# An antibody against the histidine and arginine loop of a cupin

An arginine follows a histidine in a loop of this cupin domain-containing protein from Corynebacterium sphenisci. It offers an antibody a positive charge, a long side chain to lie against and a backbone that can hydrogen-bond.

Target sequence: MDPDAAGDPGPPAPPHPRTRPAPEATMGHDPVDHAFLDPLAAAPPARAGDHPAALRLGTFDGAAVVVMRFAAGQRLDTHRAPHAITVQALDGAIGFRVGDESGLLEPGRLVYVRAGVPHSVRAEQPAVMLLTLHTGDEAGFRHSAPHRA

Starting antibody Fv: VH: DVQLQESGPSLVKPSQTLSLTCSVTGDSFDIDAWSWIRKFPGNRLEYMGYVDDEGTTYYNPSLKSRISITRDTSKNQYYLDLNSVTTEDTATYYCANFNLDYWGQGTLVTVSA VL: DIVLTQSPATLSVTPGNSVSLSCRASQSVSKALHWYQQKSHESPRLLIKFATERASGIPSRFSGSGSGTDFTLSINSVETEDFGMYFCQQSRDDPLTFGGGTKLEIK

Structure prediction before any mutation:
Amino acid sequence: MDPDAAGDPGPPAPPHPRTRPAPEATMGHDPVDHAFLDPLAAAPPARAGDHPAALRLGTFDGAAVVVMRFAAGQRLDTHRAPHAITVQALDGAIGFRVGDESGLLEPGRLVYVRAGVPHSVRAEQPAVMLLTLHTGDEAGFRHSAPHRA
Amino acid sequence: DVQLQESGPSLVKPSQTLSLTCSVTGDSFDIDAWSWIRKFPGNRLEYMGYVDDEGTTYYNPSLKSRISITRDTSKNQYYLDLNSVTTEDTATYYCANFNLDYWGQGTLVTVSA
Amino acid sequence: DIVLTQSPATLSVTPGNSVSLSCRASQSVSKALHWYQQKSHESPRLLIKFATERASGIPSRFSGSGSGTDFTLSINSVETEDFGMYFCQQSRDDPLTFGGGTKLEIK
């Protein structure tokens, strides 16, 4: 058995784009059956301004994975995603609001938000956030397309 | 900061396919989807649909049999095809992100014989 | 489709005065109501999102209020660069729809 298959995390460096090629290692069009990611290590440097830096780590069947780095005070103002999301703090704490409910995400906690539901994010102190977009068969808010039936 | 720019022909003949390209540059802070909106003479705006980076689409039912929105993520380009156009499809066409907070400059497309 | 009715269709104002623009939805859209400005030969510019939240970079003279079916965009002390079209837009139900617009013009 190849030890790399059994537990070697391999290089997690997704090269860039919003495209859906597998992150890594195989940059071609052939899908891979797995990927080991290290989002905290791969998180981009913080950027200037009010918004975090973001990097898509991978696009897989049914999911897209993005890591974001917040400098102190950075935020994402209220917005909606076309798919359901799971949001986790990887380092530091992330303030998260959905409607009238808010909470603090610290490592070990996560929040799930249904597609189309407005939410906002703020980091009072530096933090790293993992975003998983659940793209499988959801466009939750948009119902008129048959793919949701 | 995200910048969007529409391109394509400004004149299309009836019964042909109207084809436009949206080119996206800059950083998006979220996973996004790319929308097309048109503004008719007389200031009526119509949301046409979107495509996300995964290829999932939504089309306004008023256009569903004629519209196709596609992507080439390697070029950060997003395409609108509207089939079988008539003079009633004359409008300024905009691309925008999913939450409609970033818009392109718009391109006027006239459908005329 | 949710119909958004904007009134008045045209609003004439002297710079320095304040105005309110109305948007009424045919059914509740909760807080999912947004306001855009569009000047001649420009693309729409988001002013207010989710009824009350100013978009990034929007001057504080713009504010939004309302929930459900009745919404107001207020412009305190109108400046000459504020003249143009104003649209409301709902994101509660598919398809997304826009109001017919209010033209703000110099008196």

All structures and binding outcomes here are computer predictions, not measurements. Antibody residues are labelled heavy or light and numbered sequentially along each chain; unlabelled residues are the target's. Each mutant is built on the baseline, the best design so far.

## The loop from Thr78 to His83

The first mutant combines heavy D52V, heavy F98T and light K49H. Heavy Asp52 hydrogen-bonds to His83, heavy Phe98 lies across Arg80, Ala81 and Pro82, and light Lys49 bonds to the Thr78 backbone. The mutant scores far below the baseline. No reliable pose emerges, perhaps because several holds on one loop change together.

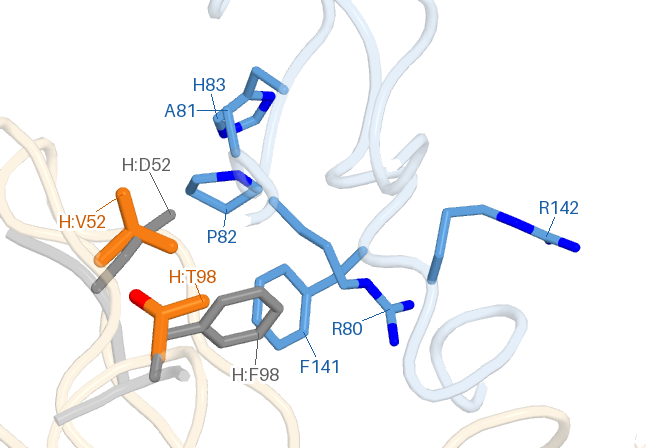
Heavy F98T and D52V by Arg80 to His83, with old side chains gray, new ones orange and target residues blue. In every panel, a dashed line is a polar contact in that particular model; the discussion ignores those that don't recur across predictions.

Heavy N99G removes a side chain that rests on His79 and hydrogen-bonds to the Arg80 backbone, while heavy S28T and light R92N alter positions without steady contacts. Together they are predicted to destabilize the complex greatly. The pose is uncertain, but the missing amide is the likeliest cause.

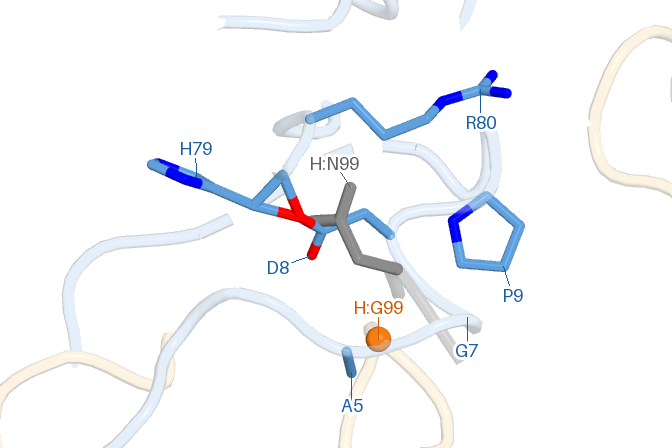
Heavy N99G with His79 and Arg80.

## The strand around Arg56

Heavy Asp53 grazes Arg18 and Arg56, heavy Thr56 leans on His83, and light Ala32 has no steady partner. Substituting them with heavy D53S, heavy T56S and light A32N is predicted to stabilize the complex, giving a new baseline. In a shifted pose, heavy Ser53 brushes Arg56, heavy Ser56 leaves His83 and light Asn32 just reaches Pro118. Heavy Phe29 loses Leu76, and light Ser91 loses its backbone bond to Arg80. These contacts do not explain the gain.

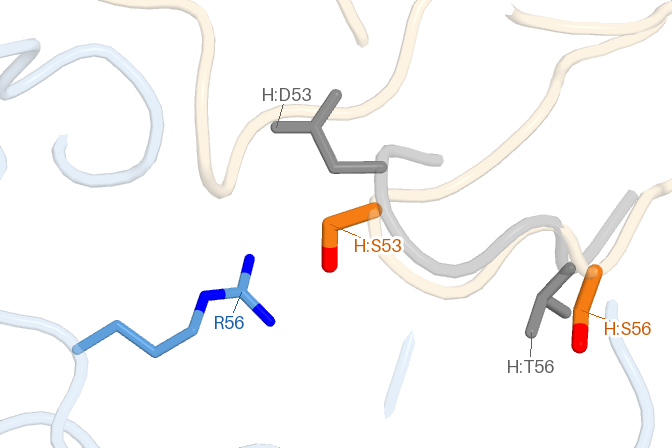
Heavy T56S and D53S with Arg56, the old binder overlaid on the new pose.

Next come heavy S28H, heavy T57A and light D93K. Heavy Ser28 has no lasting contact, heavy Thr57 grazes Ala139, and light Asp93 skims Phe141 and His143. This mutant scores above the baseline and replaces it. The antibody sits differently, with heavy His28 against Ala54 and the other two new residues free. The ring may usefully cover the small alanine, though its effect is not isolated.

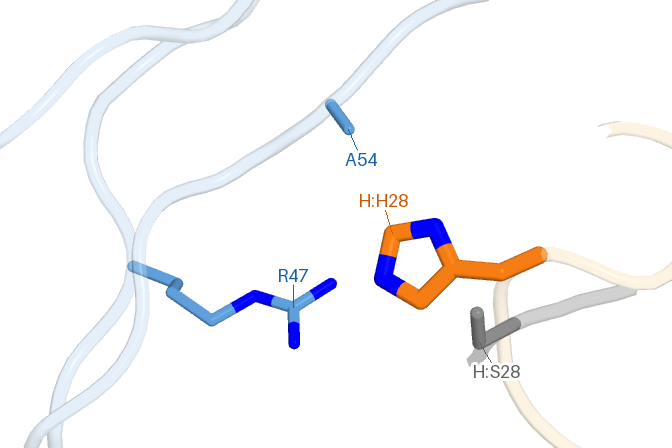
Heavy S28H with Arg47 and Ala54, the old binder overlaid on the new pose.

Heavy D30A, light E53L and light S91N change, respectively, an aspartate lying against Arg56, a glutamate hydrogen-bonded to Thr78 and a serine touching Arg80. The result scores below the baseline. Heavy Ala30 retains a backbone bond to Arg56 but loses the packing, light Leu53 merely rests on Thr78, and light Asn91 adds a backbone bond to Arg80. As the pose shifts, heavy Ile31 trades Val66 for Ala81, light Phe50 leaves His79, and heavy Glu54 swaps its Arg56 salt bridge for a hydrogen bond to Thr135. Depriving Arg56 of acidic partners may outweigh the gains.

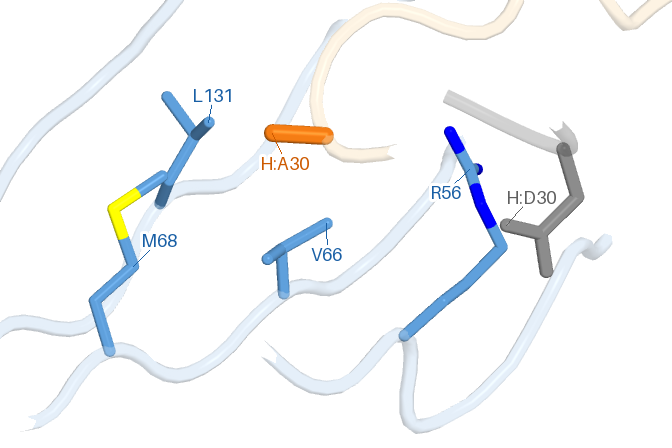
Heavy D30A with Arg56 and Val66, the old binder overlaid on the new pose.

## Around His79, Pro82 and His83

Heavy Y50L, S56K and N99R replace the ring on Pro82, an unengaged serine and the amide bonded to the Arg80 backbone. The predicted destabilization is large, and no pose is dependable. An arginine beside Arg80 could bring both crowding and repulsion.

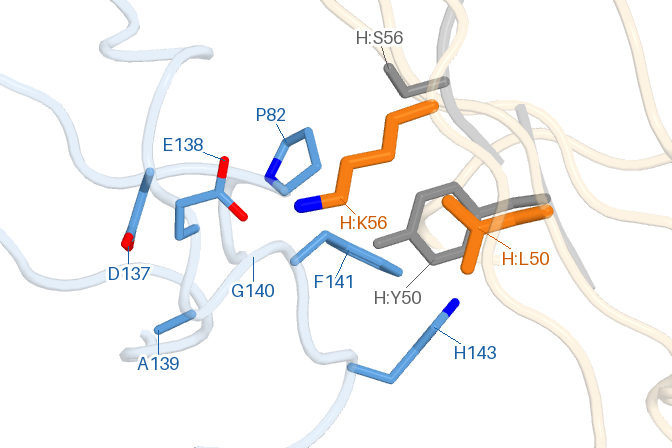
Heavy Y50L and S56K with Pro82 and Asp137 to Phe141.

Heavy E54V and F98V arrive with light E53R and R92K. Heavy Glu54 pairs with Arg56 and touches Thr135, heavy Phe98 covers Arg80 to Pro82, light Glu53 bonds to Thr78, and light Arg92 is free. This combination falls far below the baseline and cannot be placed confidently. Valine can replace neither a charge nor a broad ring, which probably contributes.

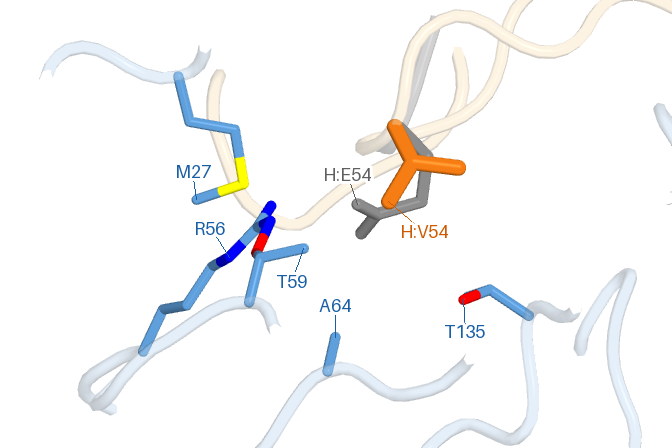
Heavy E54V with Arg56 and Thr135, overlaid on the baseline pose.

Heavy Y50H, light F50I and light S91N alter the tyrosine on Pro82, the phenylalanine spanning Thr78, His79 and Pro118, and the serine on Arg80. They are predicted to destabilize the complex. In a different pose, heavy His50 hardly reaches Pro82 and light Ile50 misses His79, while light Asn91 stays on Arg80. The smaller replacements for the two rings seem to cover the loop less well.

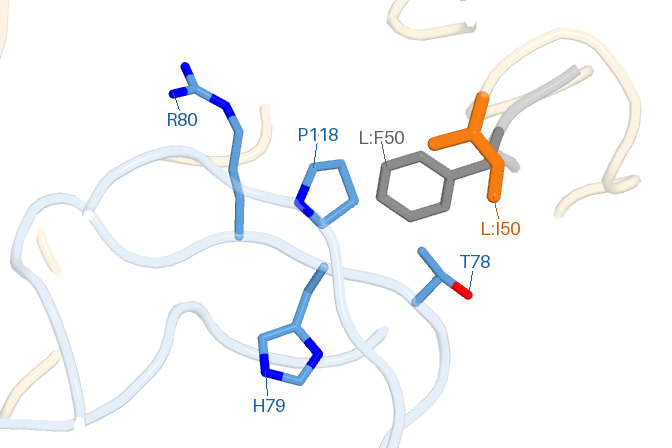
Light F50I with Thr78, His79 and Pro118.

Heavy D52E lengthens the acid on His83, heavy Y58I changes an unengaged tyrosine, and heavy N99D puts a charge on the residue holding His79 and the Arg80 backbone. The mutant scores far below the baseline. In its new pose, heavy Glu52 keeps His83, heavy Ile58 meets Phe141, and heavy Asp99 exchanges the old contacts for a salt bridge to Arg80. Pairing charges may be a poor substitute for that backbone bond.

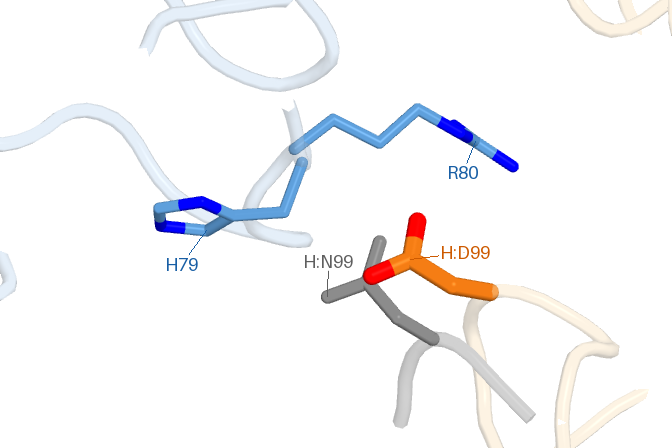
Heavy N99D with His79 and Arg80.

Heavy D52L and N99K revisit the partners of His83 and Arg80, joined by light D94F at an aspartate that skims Phe141 and His143. Strong destabilization is predicted, with no trustworthy pose. Leucine's side chain cannot hydrogen-bond to His83, and lysine may be repelled by Arg80.

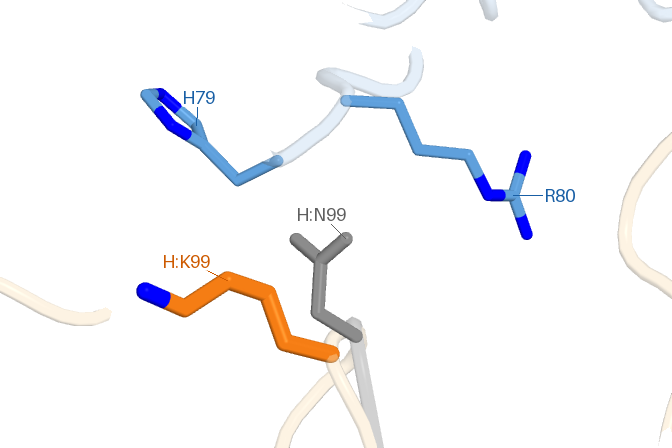
Heavy N99K with His79 and Arg80, overlaid on the baseline pose.

Heavy I31S, Y50L and D52W replace the isoleucine against Arg56 and Val66, the tyrosine on Pro82 and the aspartate on His83. This set lands far below the baseline. The antibody repositions, with heavy Trp52 against His83 and bonded to the Pro82 backbone, while heavy Ser31 and Leu50 both lose steady contact. Tryptophan apparently cannot make up for that lost packing, and its bulk may add to the problem.

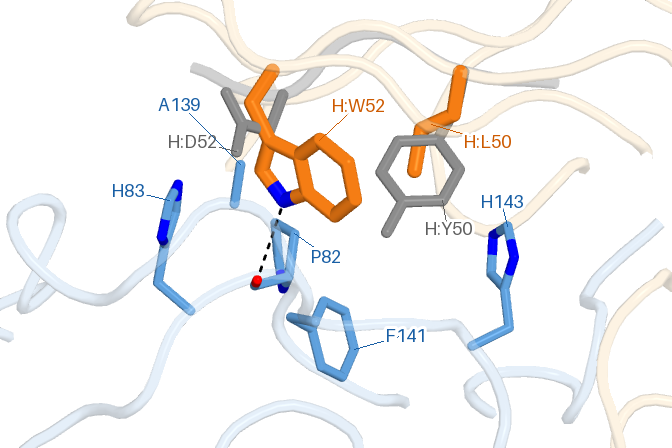
Heavy D52W and Y50L with Pro82 and His83, the old binder overlaid on the new pose.

Heavy N99H and light F50W enlarge two residues that touch His79, while heavy Y58R changes a free position. The complex is predicted to be much less stable. Its geometry is unresolved, so crowding around His79 is only a possible explanation.

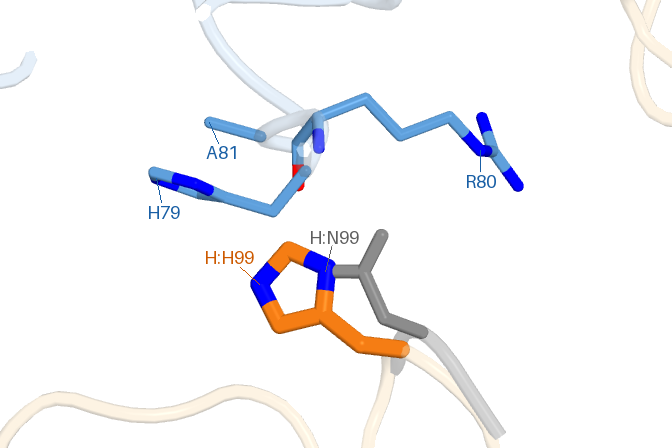
Heavy N99H with His79, Arg80 and Ala81, overlaid on the baseline pose.

## The rim near Phe141

Heavy Y58S and light K49Y and D94Y replace the free tyrosine, the lysine bonded to the Thr78 backbone and the aspartate skimming Phe141 and His143. The mutant scores far below the baseline. After a shift in pose, light Tyr94 lies on Phe141, heavy Ser58 brushes Phe141 to His143, and light Tyr49 touches Thr78 without the hydrogen bond. That lost bond plausibly matters more than the added rim contacts.

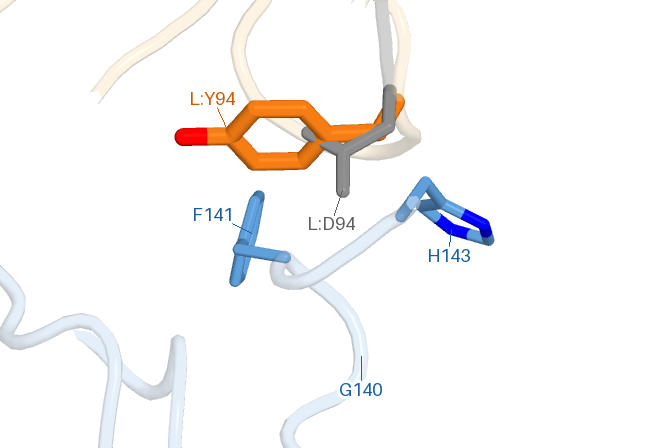
Light D94Y with Gly140, Phe141 and His143.

Heavy D32N and W34Y come with light T52N and D94N. Light Asp94 grazes Phe141 and His143, and the other three have no steady contact in the baseline. The substitutions are predicted to stabilize the complex and are carried forward. None of the new residues engages the target steadily, and a shift in pose costs heavy Asp27 its salt bridge to Arg47. The contacts leave this improvement unexplained.

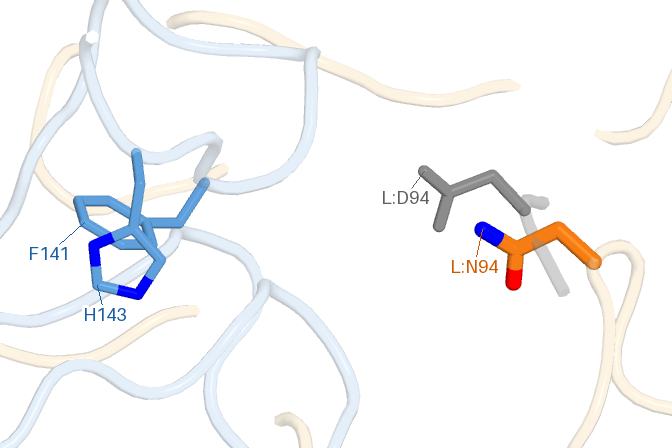
Light D94N with Phe141 and His143.

## Back to Ala54 and Pro82

Heavy H28K replaces the histidine on Ala54, alongside heavy S56K and light N94D at unengaged positions. This mutant scores below the baseline. In a different pose, heavy Lys28 lies on Pro11 and Pro12, heavy Lys56 bonds to the Thr135 backbone, and light Asp94 stays free. The result fits a useful role for histidine on Ala54 without proving it.

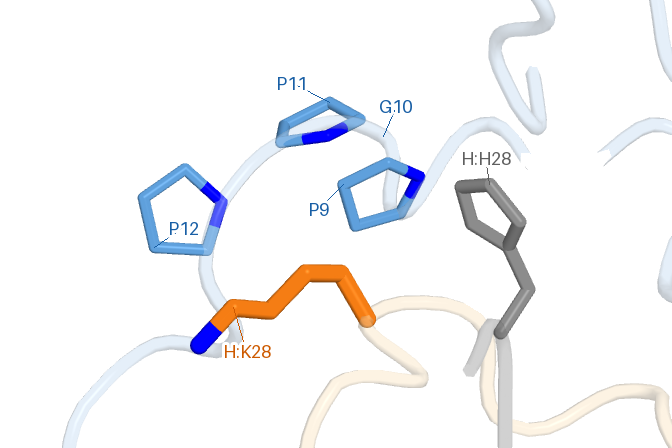
Heavy H28K with Pro11 and Pro12, the old binder overlaid on the new pose.

Heavy Y50P, D52S and F98L shrink three side chains that together hold Arg80 to His83. They are predicted to destabilize the complex severely. The pose changes, with heavy Pro50 and heavy Ser52 meeting Phe141 and heavy Leu98 keeping only Pro82. The smaller residues probably cannot hold the loop in the same way.

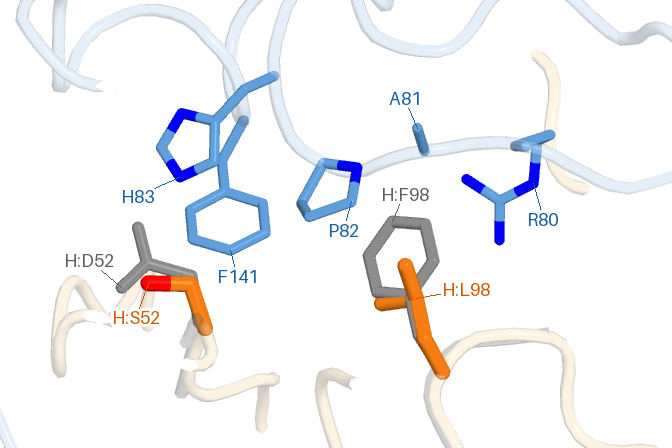
Heavy F98L and D52S with Arg80 to His83 and Phe141, the old binder overlaid on the new pose.

## The whole interface

The best design carries heavy S28H, D32N, W34Y, D53S, T56S and T57A, with light A32N, T52N, D93K and D94N. Its predicted binding scores far above that of the starting antibody, and its interface is modelled with confidence.

Final sequence: VH: DVQLQESGPSLVKPSQTLSLTCSVTGDHFDINAYSWIRKFPGNRLEYMGYVDSEGSAYYNPSLKSRISITRDTSKNQYYLDLNSVTTEDTATYYCANFNLDYWGQGTLVTVSA VL: DIVLTQSPATLSVTPGNSVSLSCRASQSVSKNLHWYQQKSHESPRLLIKFANERASGIPSRFSGSGSGTDFTLSINSVETEDFGMYFCQQSRKNPLTFGGGTKLEIK

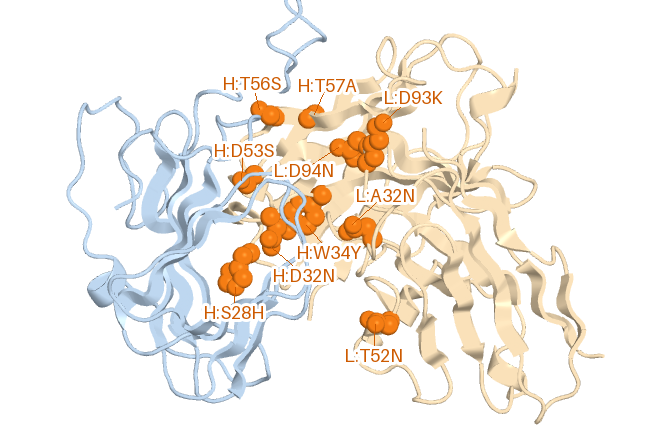
The final complex, with the target pale blue, the binder pale orange and side chains that differ from the start as orange spheres.

The predictions favor aromatic cover and well-placed hydrogen bonds along the loop from Thr78 to His83. The rings are heavy Phe98 over Arg80 to Pro82, heavy Tyr50 on Pro82, and light Phe50 across Thr78, His79 and Pro118. The hydrogen bonds run from heavy Asn99 to the Arg80 backbone, from heavy Asp52 to His83, and from light Lys49 and light Glu53 to Thr78. A small light Ser91 sits against Arg80.

On the strands, they favor the acids heavy Asp30 and heavy Glu54 around Arg56, hydrophobic heavy Ile31 against Val66, and the ring of heavy His28 on Ala54.

They disfavor mutants that shrink the rings on the loop, replace its hydrogen-bonding partners, or put charge or bulk at heavy position 99. Because substitutions come in groups, each of these preferences is an inference. The predicted gains come from changing peripheral positions while the central side chains stay in place.